Reading an antibody interface on 8-oxo-dGTP diphosphatase

One leucine stands out at this site: it lies in a loop of the target, and both chains of the starting antibody fragment reach it. The target is an 8-oxo-dGTP diphosphatase from Proteinivoraceae, and the binder is an Fv made of the variable domains VH and VL. All structures and outcomes here are model predictions, and none comes from an experiment.

Target sequence: MIEVCAAIIIHEGRILIAQRPEGDSLENMWEFPGGKIEEGETPEQSLRREILEELGIEIIVGDFFSENIHKYPDKEIRLRSYLCSVVDGQPTNEFHQKIIWVPVAGLAEYLFAPADIPFIRKLETFAIDVD

Starting design: VH: QVQLQQSGAELVKPGASVKLSCKASGYSFTHLNMYWVKQRPGQGLEWIGEIDPDTGETNFNEKFKSKATLTVDKSSSTAYMQLSSLTSEDSAVYYCTRDAPFQYWGQGTLVTVSA VL: DIQMTQSPASLSVSVGETVTITCRASENIGYLLAWYQQKQGKSPQLLVYAVTNLYDGVPSRFSGSGSGTQYSLKINSLQSEDFGSYYCQHSSSHTTTFGGGTKLEIK

This is the structural model for those sequences.
Amino acid sequence: MIEVCAAIIIHEGRILIAQRPEGDSLENMWEFPGGKIEEGETPEQSLRREILEELGIEIIVGDFFSENIHKYPDKEIRLRSYLCSVVDGQPTNEFHQKIIWVPVAGLAEYLFAPADIPFIRKLETFAIDVD
Amino acid sequence: QVQLQQSGAELVKPGASVKLSCKASGYSFTHLNMYWVKQRPGQGLEWIGEIDPDTGETNFNEKFKSKATLTVDKSSSTAYMQLSSLTSEDSAVYYCTRDAPFQYWGQGTLVTVSA
Amino acid sequence: DIQMTQSPASLSVSVGETVTITCRASENIGYLLAWYQQKQGKSPQLLVYAVTNLYDGVPSRFSGSGSGTQYSLKINSLQSEDFGSYYCQHSSSHTTTFGGGTKLEIK
Repeated sequence: MIEVCAAIIIHEGRILIAQRPEGDSLENMWEFPGGKIEEGETPEQSLRREILEELGIEIIVGDFFSENIHKYPDKEIRLRSYLCSVVDGQPTNEFHQKIIWVPVAGLAEYLFAPADIPFIRKLETFAIDVD
Repeated sequence: QVQLQQSGAELVKPGASVKLSCKASGYSFTHLNMYWVKQRPGQGLEWIGEIDPDTGETNFNEKFKSKATLTVDKSSSTAYMQLSSLTSEDSAVYYCTRDAPFQYWGQGTLVTVSA
Repeated sequence: DIQMTQSPASLSVSVGETVTITCRASENIGYLLAWYQQKQGKSPQLLVYAVTNLYDGVPSRFSGSGSGTQYSLKINSLQSEDFGSYYCQHSSSHTTTFGGGTKLEIK
């Protein structure tokens, strides 16, 4: 079981999504940015580290959003997602093929990595409830 | 409602050039690469190349690098493919599609090269 | 570059049978494999991506499997609307390669 976290970064009514990089096992597919939790890290610590490395920004890691345990042919991952906000600045693309801000209604137009898909479905429900 | 609307069928003579269009709607045109795929009658699918609509950067299957030219018009959200020096081998249906794996495809444009 | 060898090239089967189509990559392609269905006169349609994940709206009688260089698409209890051509595809940020296709005909 590989422990992974994802940041659902919300800014001005939009969510940051990223296209997985060249050489990645799921390259070209879309994701919420994040990464593996390293030994001794909390999910919050992991997300702050990964987002700084990948996007050059600092985030506030807020509430736990959801978890998905996804089975790939040769591995199983536990992906935990957190609602996040930007402290300051604008993201720079240090890692992914592309990064874009999209409204929740636009998320369905992108083909996400399989482990991330349940979060899209829940965000659509969450956004309706918040409005 | 992502839509890729391709230009109509073309009947052209050998040695000529043709320019096919693919108009995108329902998403932000510059966010995703546009791909072009060839299918000869009764044959399989061949990837021709792709273009990044934001930068204009292209990437080609080597077979088509001297045959096809890819461009975009950001203001009309339209991708173009020009095929040059047409021969009977270029008679095919040509598809545009976006982002791989390919969720959305145009309806195809039939190009017929006939003397 | 990566070559995708798909088999069989054609297959004639009856409604209700189970079909397996295979695709072999010339090198390890990991999860970067998709399957498409193309009905006569229509554009291709995505069936499966990332080896095993059914695209929205695809019936559960379709399933994908495989790893490394060997991949399969299985159709359980074939329906009359399933005939047509099937293609595997590898796609990376640099190249896209289709298998040669499998024409599935209803006997």

Numbering runs sequentially along each chain, without an antibody numbering scheme. Binder residues carry VH or VL, and residues without that label belong to the target. The leucine is Leu111, which forms a nonpolar patch with Met29 and Pro114. VL also meets a loop running from Glu22 to Glu27 and another around Pro73, while VH meets Trp30, Lys98 and Tyr110. Each candidate is made from the best design so far and compared with it.

Candidate 1 is VH Asp99→Asn + VL Tyr31→Thr + VL Leu32→Phe + VL Ser92→Thr. Its predicted binding is greatly impaired. Beforehand, VH Asp99 in CDR-H3 hydrogen-bonds to Gln19 and Trp30, and VL Ser92 in CDR-L3 makes a backbone hydrogen bond to Asn28. In CDR-L1, VL Leu32 rests against Leu26 and Glu27, while VL Tyr31 spans Ser25, Leu26 and Tyr72 through Lys75, hydrogen-bonding to Asp74. The variant cannot be placed reliably on the target. Threonine is probably too short to bridge both loops, but no mutation can be singled out.

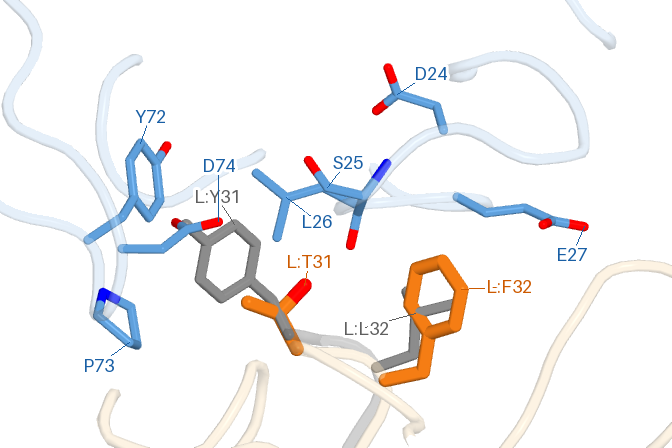
VL Tyr31→Thr and VL Leu32→Phe near Leu26, Glu27, Tyr72 and Asp74, with old side chains in gray, new ones in orange and target residues in blue. In every panel, a dashed line is a polar contact in that particular model; some don't hold up in repeat predictions, and the text doesn't count them.

Candidate 2, VH Asn33→Asp + VH Pro101→Asp, is predicted to make the binder far less sticky toward the target. VH Asn33 in CDR-H1 starts with a hydrogen bond to Lys98, and VH Pro101 in CDR-H3 lies against Met29 and Leu111. No dependable arrangement emerges for the variant. An aspartate could suit a lysine, so the likelier cost is a charge pressed against nonpolar side chains, although the pair is not separated.

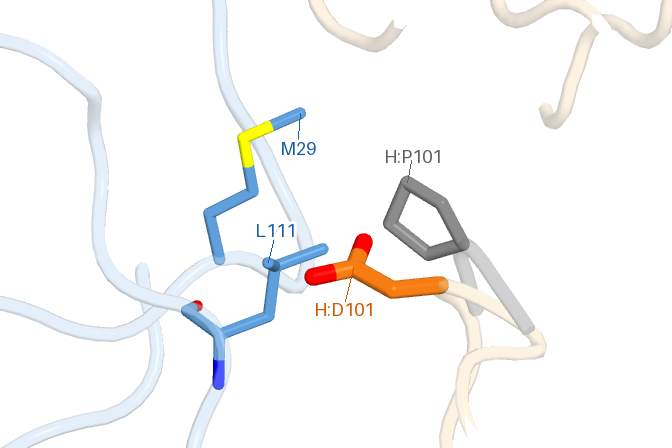
VH Pro101→Asp beside Met29 and Leu111, with the variant overlaid on the earlier design's pose.

In candidate 3, swapping in VH Asp54→Glu + VL Ser93→Asn is expected to give a stronger binder. VH position 54 in CDR-H2 has no lasting target contact with either acid. In CDR-L3, VL Ser93 touches Glu22 and hydrogen-bonds to Glu27 through both side chain and backbone, whereas the asparagine keeps only the backbone bond. The contacts do not explain the gain. Both mutations are carried forward.

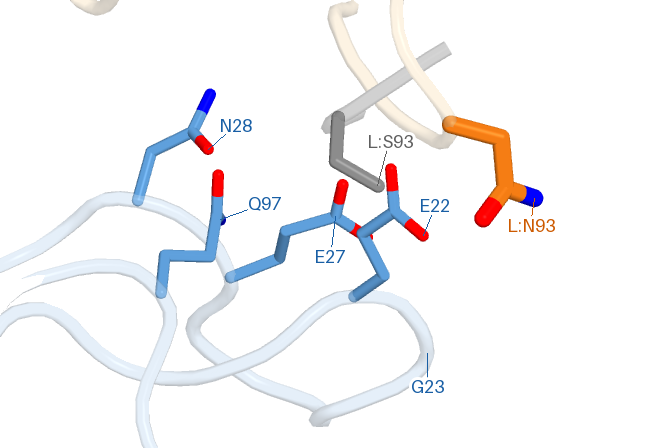
VL Ser93→Asn near Glu22, Glu27, Asn28 and Gln97.

Once VL Asn53→Val is introduced in candidate 4, the modelled interaction strengthens. The asparagine in CDR-L2 touches Pro114, and valine reaches Ile117 as well. Both are nonpolar helix residues, so a branched hydrocarbon plausibly suits them better than an amide. Elsewhere, VL Leu46 meets Leu111 and VH Gln103 and VH Tyr104 engage Glu109, while some contacts lapse, including the hydrogen bond from VH His31 to Tyr110. The valine stays.

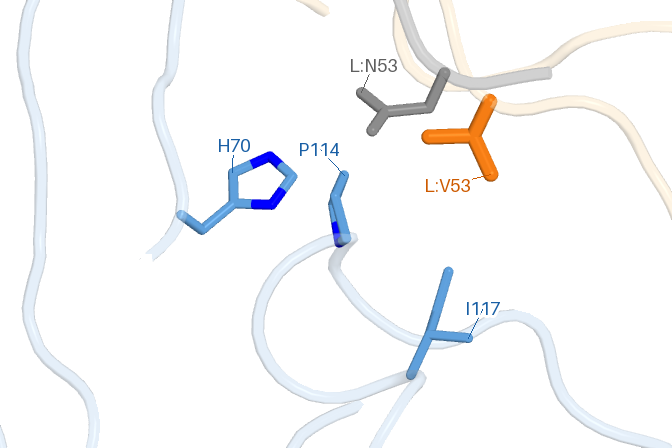
VL Asn53→Val beside Pro114 and Ile117.

Following VL Tyr49→Arg in candidate 5, computed binding is sharply reduced. This framework tyrosine, just before CDR-L2, covers Met29 and Leu111 and hydrogen-bonds to the backbone of Phe112. Arginine keeps that bond and Leu111 but loses Met29, and the new contacts of VL Leu46 and VH Tyr104 also go. The patch appears to want a broad, uncharged ring, and preserving the hydrogen bond is not enough.

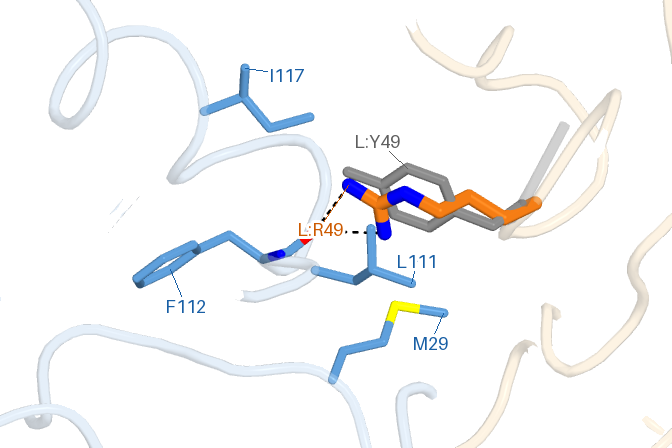
VL Tyr49→Arg among Met29, Leu111 and Phe112.

In candidate 6, VL Ala50→Arg, the predicted bond with the target is much weaker than in the best design so far. The alanine in CDR-L2 fits against Met29 and Pro114. With arginine, the binder finds no reliable position. A long, charged side chain probably cannot be accommodated where a methyl group sits.

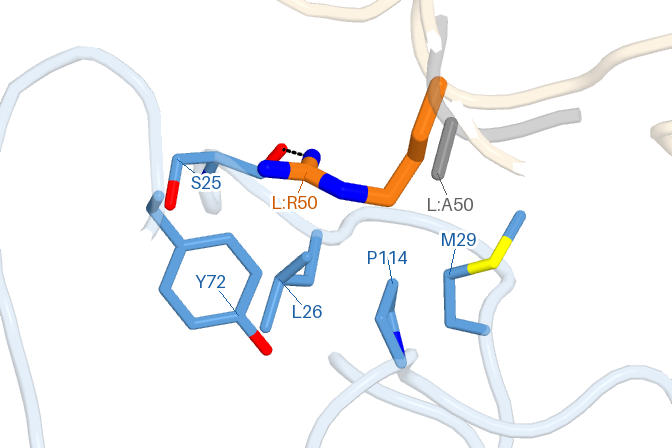
VL Ala50→Arg near Leu26, Met29 and Pro114.

Candidate 7 is VH Ala100→Gly + VL Tyr31→Phe + VL Ser92→Thr + VL Asn93→Tyr. Binding-wise, it is predicted to be severely impaired. VH position 100 in CDR-H3 only grazes Asn28 before and after. VL Thr92 sits closer against Glu27 and makes a backbone hydrogen bond to Asn28, and VL Tyr93 adds contact with Glu22 and Gln97. VL Phe31 keeps the ring contacts but has no hydroxyl to offer Asp74. That lost hydrogen bond is a reasonable suspect, though it is not tested alone.

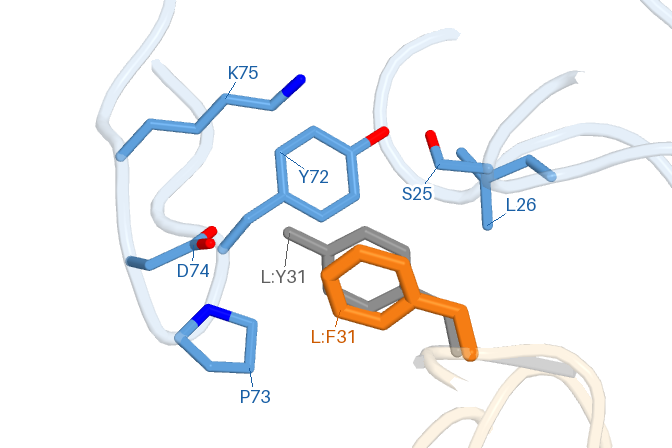
VL Tyr31→Phe near Ser25, Leu26, Tyr72, Pro73 and Asp74.

Candidate 8, VL Tyr55→Ile, renders the binder stickier toward the target in the model. The tyrosine in CDR-L2 leans on Leu111, which isoleucine merely brushes. Meanwhile VL Tyr49 gains contact with Phe112, and VH Gln103 loses its hydrogen bond to the Glu109 backbone. Removing one bulky ring may let the other settle better. The isoleucine is carried forward.

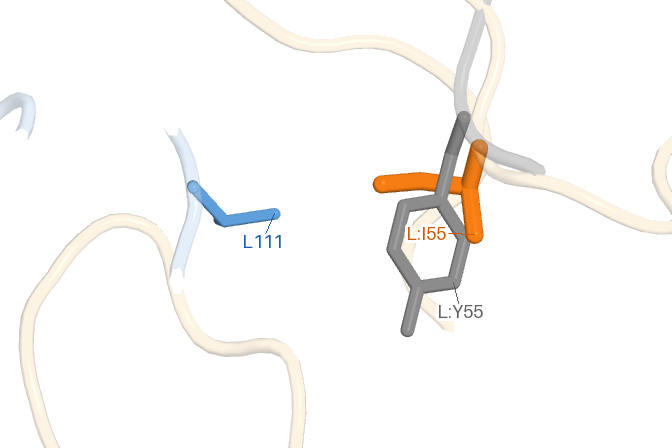
VL Tyr55→Ile beside Leu111.

Swapping in VL Thr96→Pro, candidate 9, is expected to leave a weaker binder. Neither residue at this CDR-L3 position holds a contact with the target. Nearby, VL Ser91 and VL Asn93 gain hydrogen bonds to Asn28, and VL Ser92 gains one to Glu27, so the contacts do not account for the decline. Proline restricts the backbone and may strain the loop.

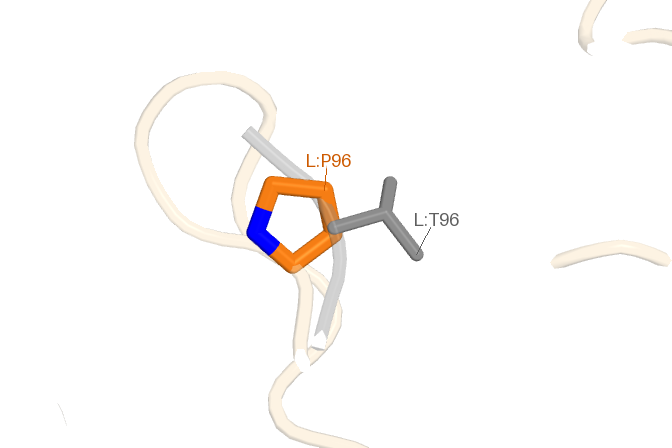
VL Thr96→Pro, with no target residue near enough to be drawn.

Candidate 10 introduces VH Ala100→Asn + VH Phe102→Ser + VH Gln103→Asp + VL Gly30→Asp, and the predicted interaction strengthens. In CDR-H3, VH Asn100 makes a backbone hydrogen bond to Asn28, which alanine only skims. VH position 102 stays clear of the target, and VH Asp103 only just reaches Glu109 and Leu111, where glutamine lay against Leu111. In CDR-L1, VL Asp30 adds a contact with Ser25.

The surroundings shift too. VH Arg98 forms a salt bridge with Glu109, and VH His31 regains Tyr110. Against this, VH Asp99 loses its bonds to Gln19 and Trp30, VH Val2 leaves Glu109, and VH Glu50 approaches the like-charged Glu22. A reseated CDR-H3 may explain the net gain, but the credit belongs to the group, which is kept whole.

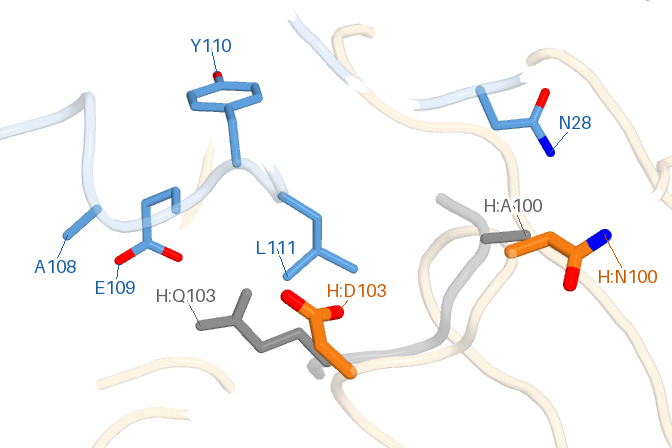
VH Gln103→Asp and VH Ala100→Asn near Asn28, Glu109 and Leu111.

Following VL His94→Lys in candidate 11, computed binding is essentially unaltered. The histidine in CDR-L3 rests on Glu22 and hydrogen-bonds to it, while lysine makes only glancing contact with Glu22 and Glu27. Attraction to these acids may offset the lost bond, or the position may matter little. Histidine is retained.

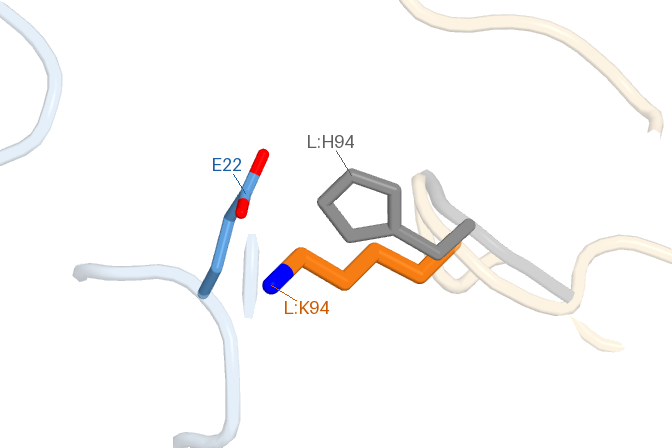
VL His94→Lys beside Glu22.

In candidate 12, VL Asn93→Asp, the modelled bond with the target is about as strong as in the best design so far. By now VL Asn93 hydrogen-bonds to Asn28 and Gln97 in addition to its backbone bond with Glu27. Aspartate loses Gln97, keeps the other two and brings a negative charge near Glu27. This tolerance suggests that these side-chain details count for little here. Asparagine remains.

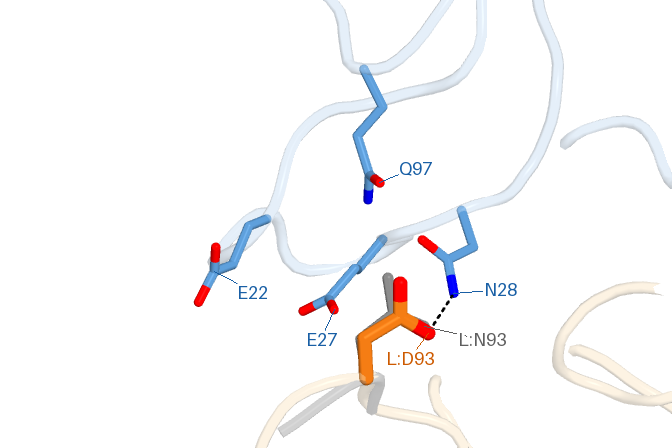
VL Asn93→Asp among Glu22, Glu27, Asn28 and Gln97.

Candidate 13 is VL Tyr31→Trp + VL Leu32→Tyr + VL Tyr49→Asp + VL Ser92→Asn, and its predicted binding is heavily impaired. Before the change, VL Tyr31 bridges the two target loops, VL Leu32 lies along Ser25 to Glu27, VL Tyr49 covers the nonpolar patch, and VL Ser92 hydrogen-bonds to Glu27. Afterward, no trustworthy placement is found. Larger rings may crowd CDR-L1 and the new acid may spoil the patch, but this candidate cannot distinguish the causes.

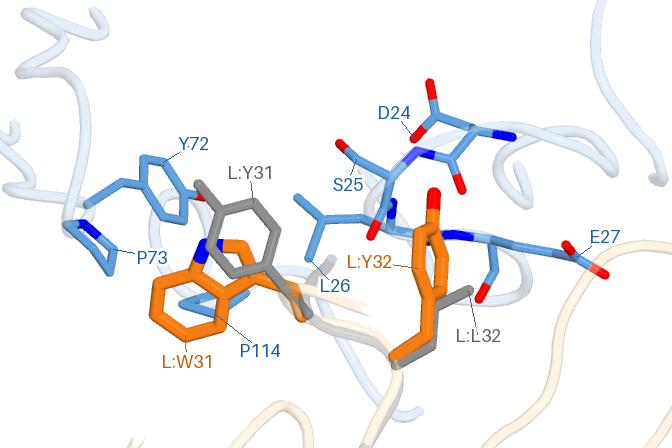
VL Tyr31→Trp and VL Leu32→Tyr near Ser25, Leu26, Glu27 and Tyr72, with the variant overlaid on the earlier design's pose.

Candidate 14, VL Tyr49→Asp alone, is predicted to make the binder far less sticky. Aspartate hardly reaches Met29 and Leu111, and it loses both the contact and the hydrogen bond with Phe112. VL Tyr31 and VL Leu32 also loosen their hold on Ser25. This mutation could therefore account for much of the previous result. Since both charges fare badly here, the uncharged aromatic surface is probably what matters.

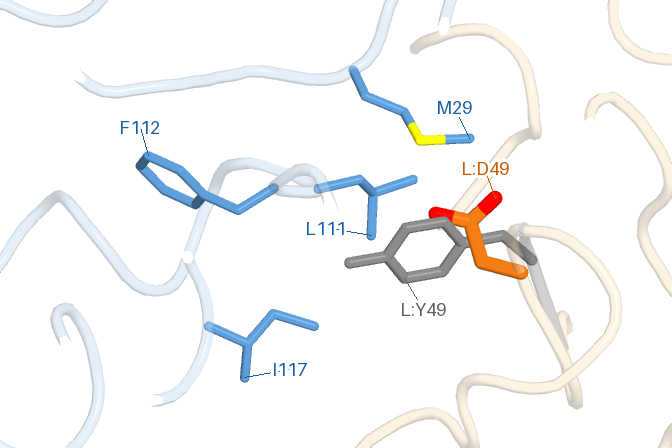
VL Tyr49→Asp among Met29, Leu111 and Phe112.

In candidate 15, swapping in VH His31→Val + VH Asn100→His + VL Ala50→Gln + VL Asn93→Gln is expected to leave a much weaker binder. VH Val31 in CDR-H1 keeps Ile100 and adds Trp30 and a backbone bond to Lys98, but gives up the hydrogen bond to Tyr110. VH His100 extends its bonding from Asn28 to Glu27. VL Gln50 reaches Ser25 and Leu26, while VL Gln93 touches Gly23 and loses Asn28 and Gln97. VH Leu32 also leaves Tyr110, and VH Asn33 releases Lys98. Those losses, or crowding at VL position 50 as suspected with arginine, may outweigh the additions, though no cause is isolated.

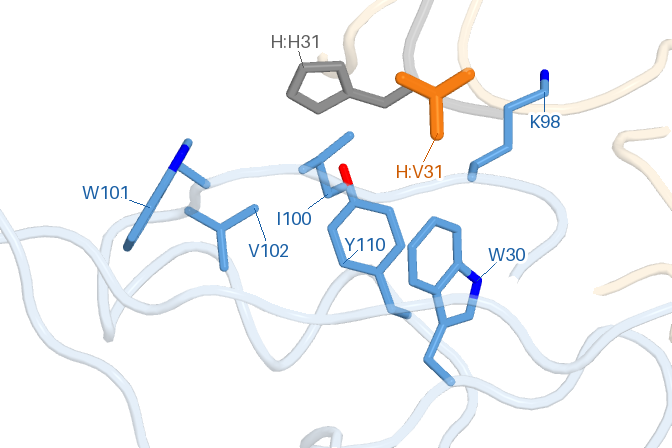
VH His31→Val near Trp30, Lys98, Ile100 and Tyr110.

The best design overall is candidate 10, which is predicted to bind far better than the starting design, with a confidently modelled interface. It carries VH Asp54→Glu + VH Ala100→Asn + VH Phe102→Ser + VH Gln103→Asp + VL Gly30→Asp + VL Asn53→Val + VL Tyr55→Ile + VL Ser93→Asn.

Final design: VH: QVQLQQSGAELVKPGASVKLSCKASGYSFTHLNMYWVKQRPGQGLEWIGEIDPETGETNFNEKFKSKATLTVDKSSSTAYMQLSSLTSEDSAVYYCTRDNPSDYWGQGTLVTVSA VL: DIQMTQSPASLSVSVGETVTITCRASENIDYLLAWYQQKQGKSPQLLVYAVTVLIDGVPSRFSGSGSGTQYSLKINSLQSEDFGSYYCQHSSNHTTTFGGGTKLEIK

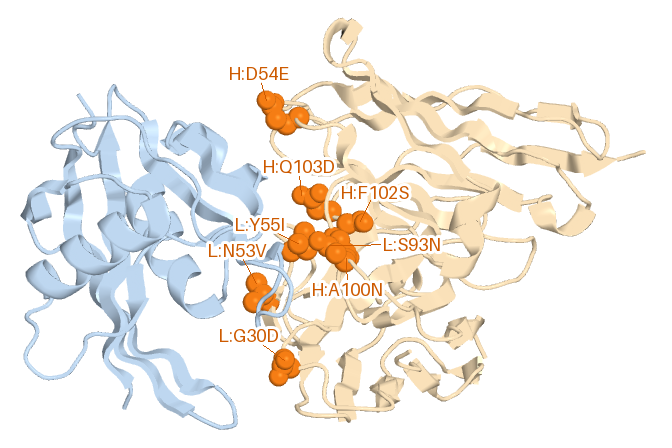
The whole final complex, with the target in pale blue, the binder in pale orange and side chains that differ from the start as orange spheres.

The predictions favor, above all, a close nonpolar fit to Met29, Leu111, Phe112, Pro114 and Ile117. Single mutations support tyrosine at VL 49, a small alanine at VL 50, valine at VL 53 and isoleucine over tyrosine at VL 55. With less certainty, because the evidence comes from combined mutations, they favor keeping VH Pro101 on Leu111, VL Leu32 on Leu26, and VL Tyr31 across the two loops with its hydroxyl on Asp74.

Polar contacts complete the modelled interface: VH Asn33 and VH Asp52 meet Lys98, VH His31 meets Tyr110, VH Arg98 pairs with Glu109, and VH Asn100 bonds to Asn28. VL positions 93 and 94 tolerate some polar alternatives. The predictions argue against charge at VL 49, a long side chain at VL 50 and proline at VL 96, and against judging a design by added contacts alone.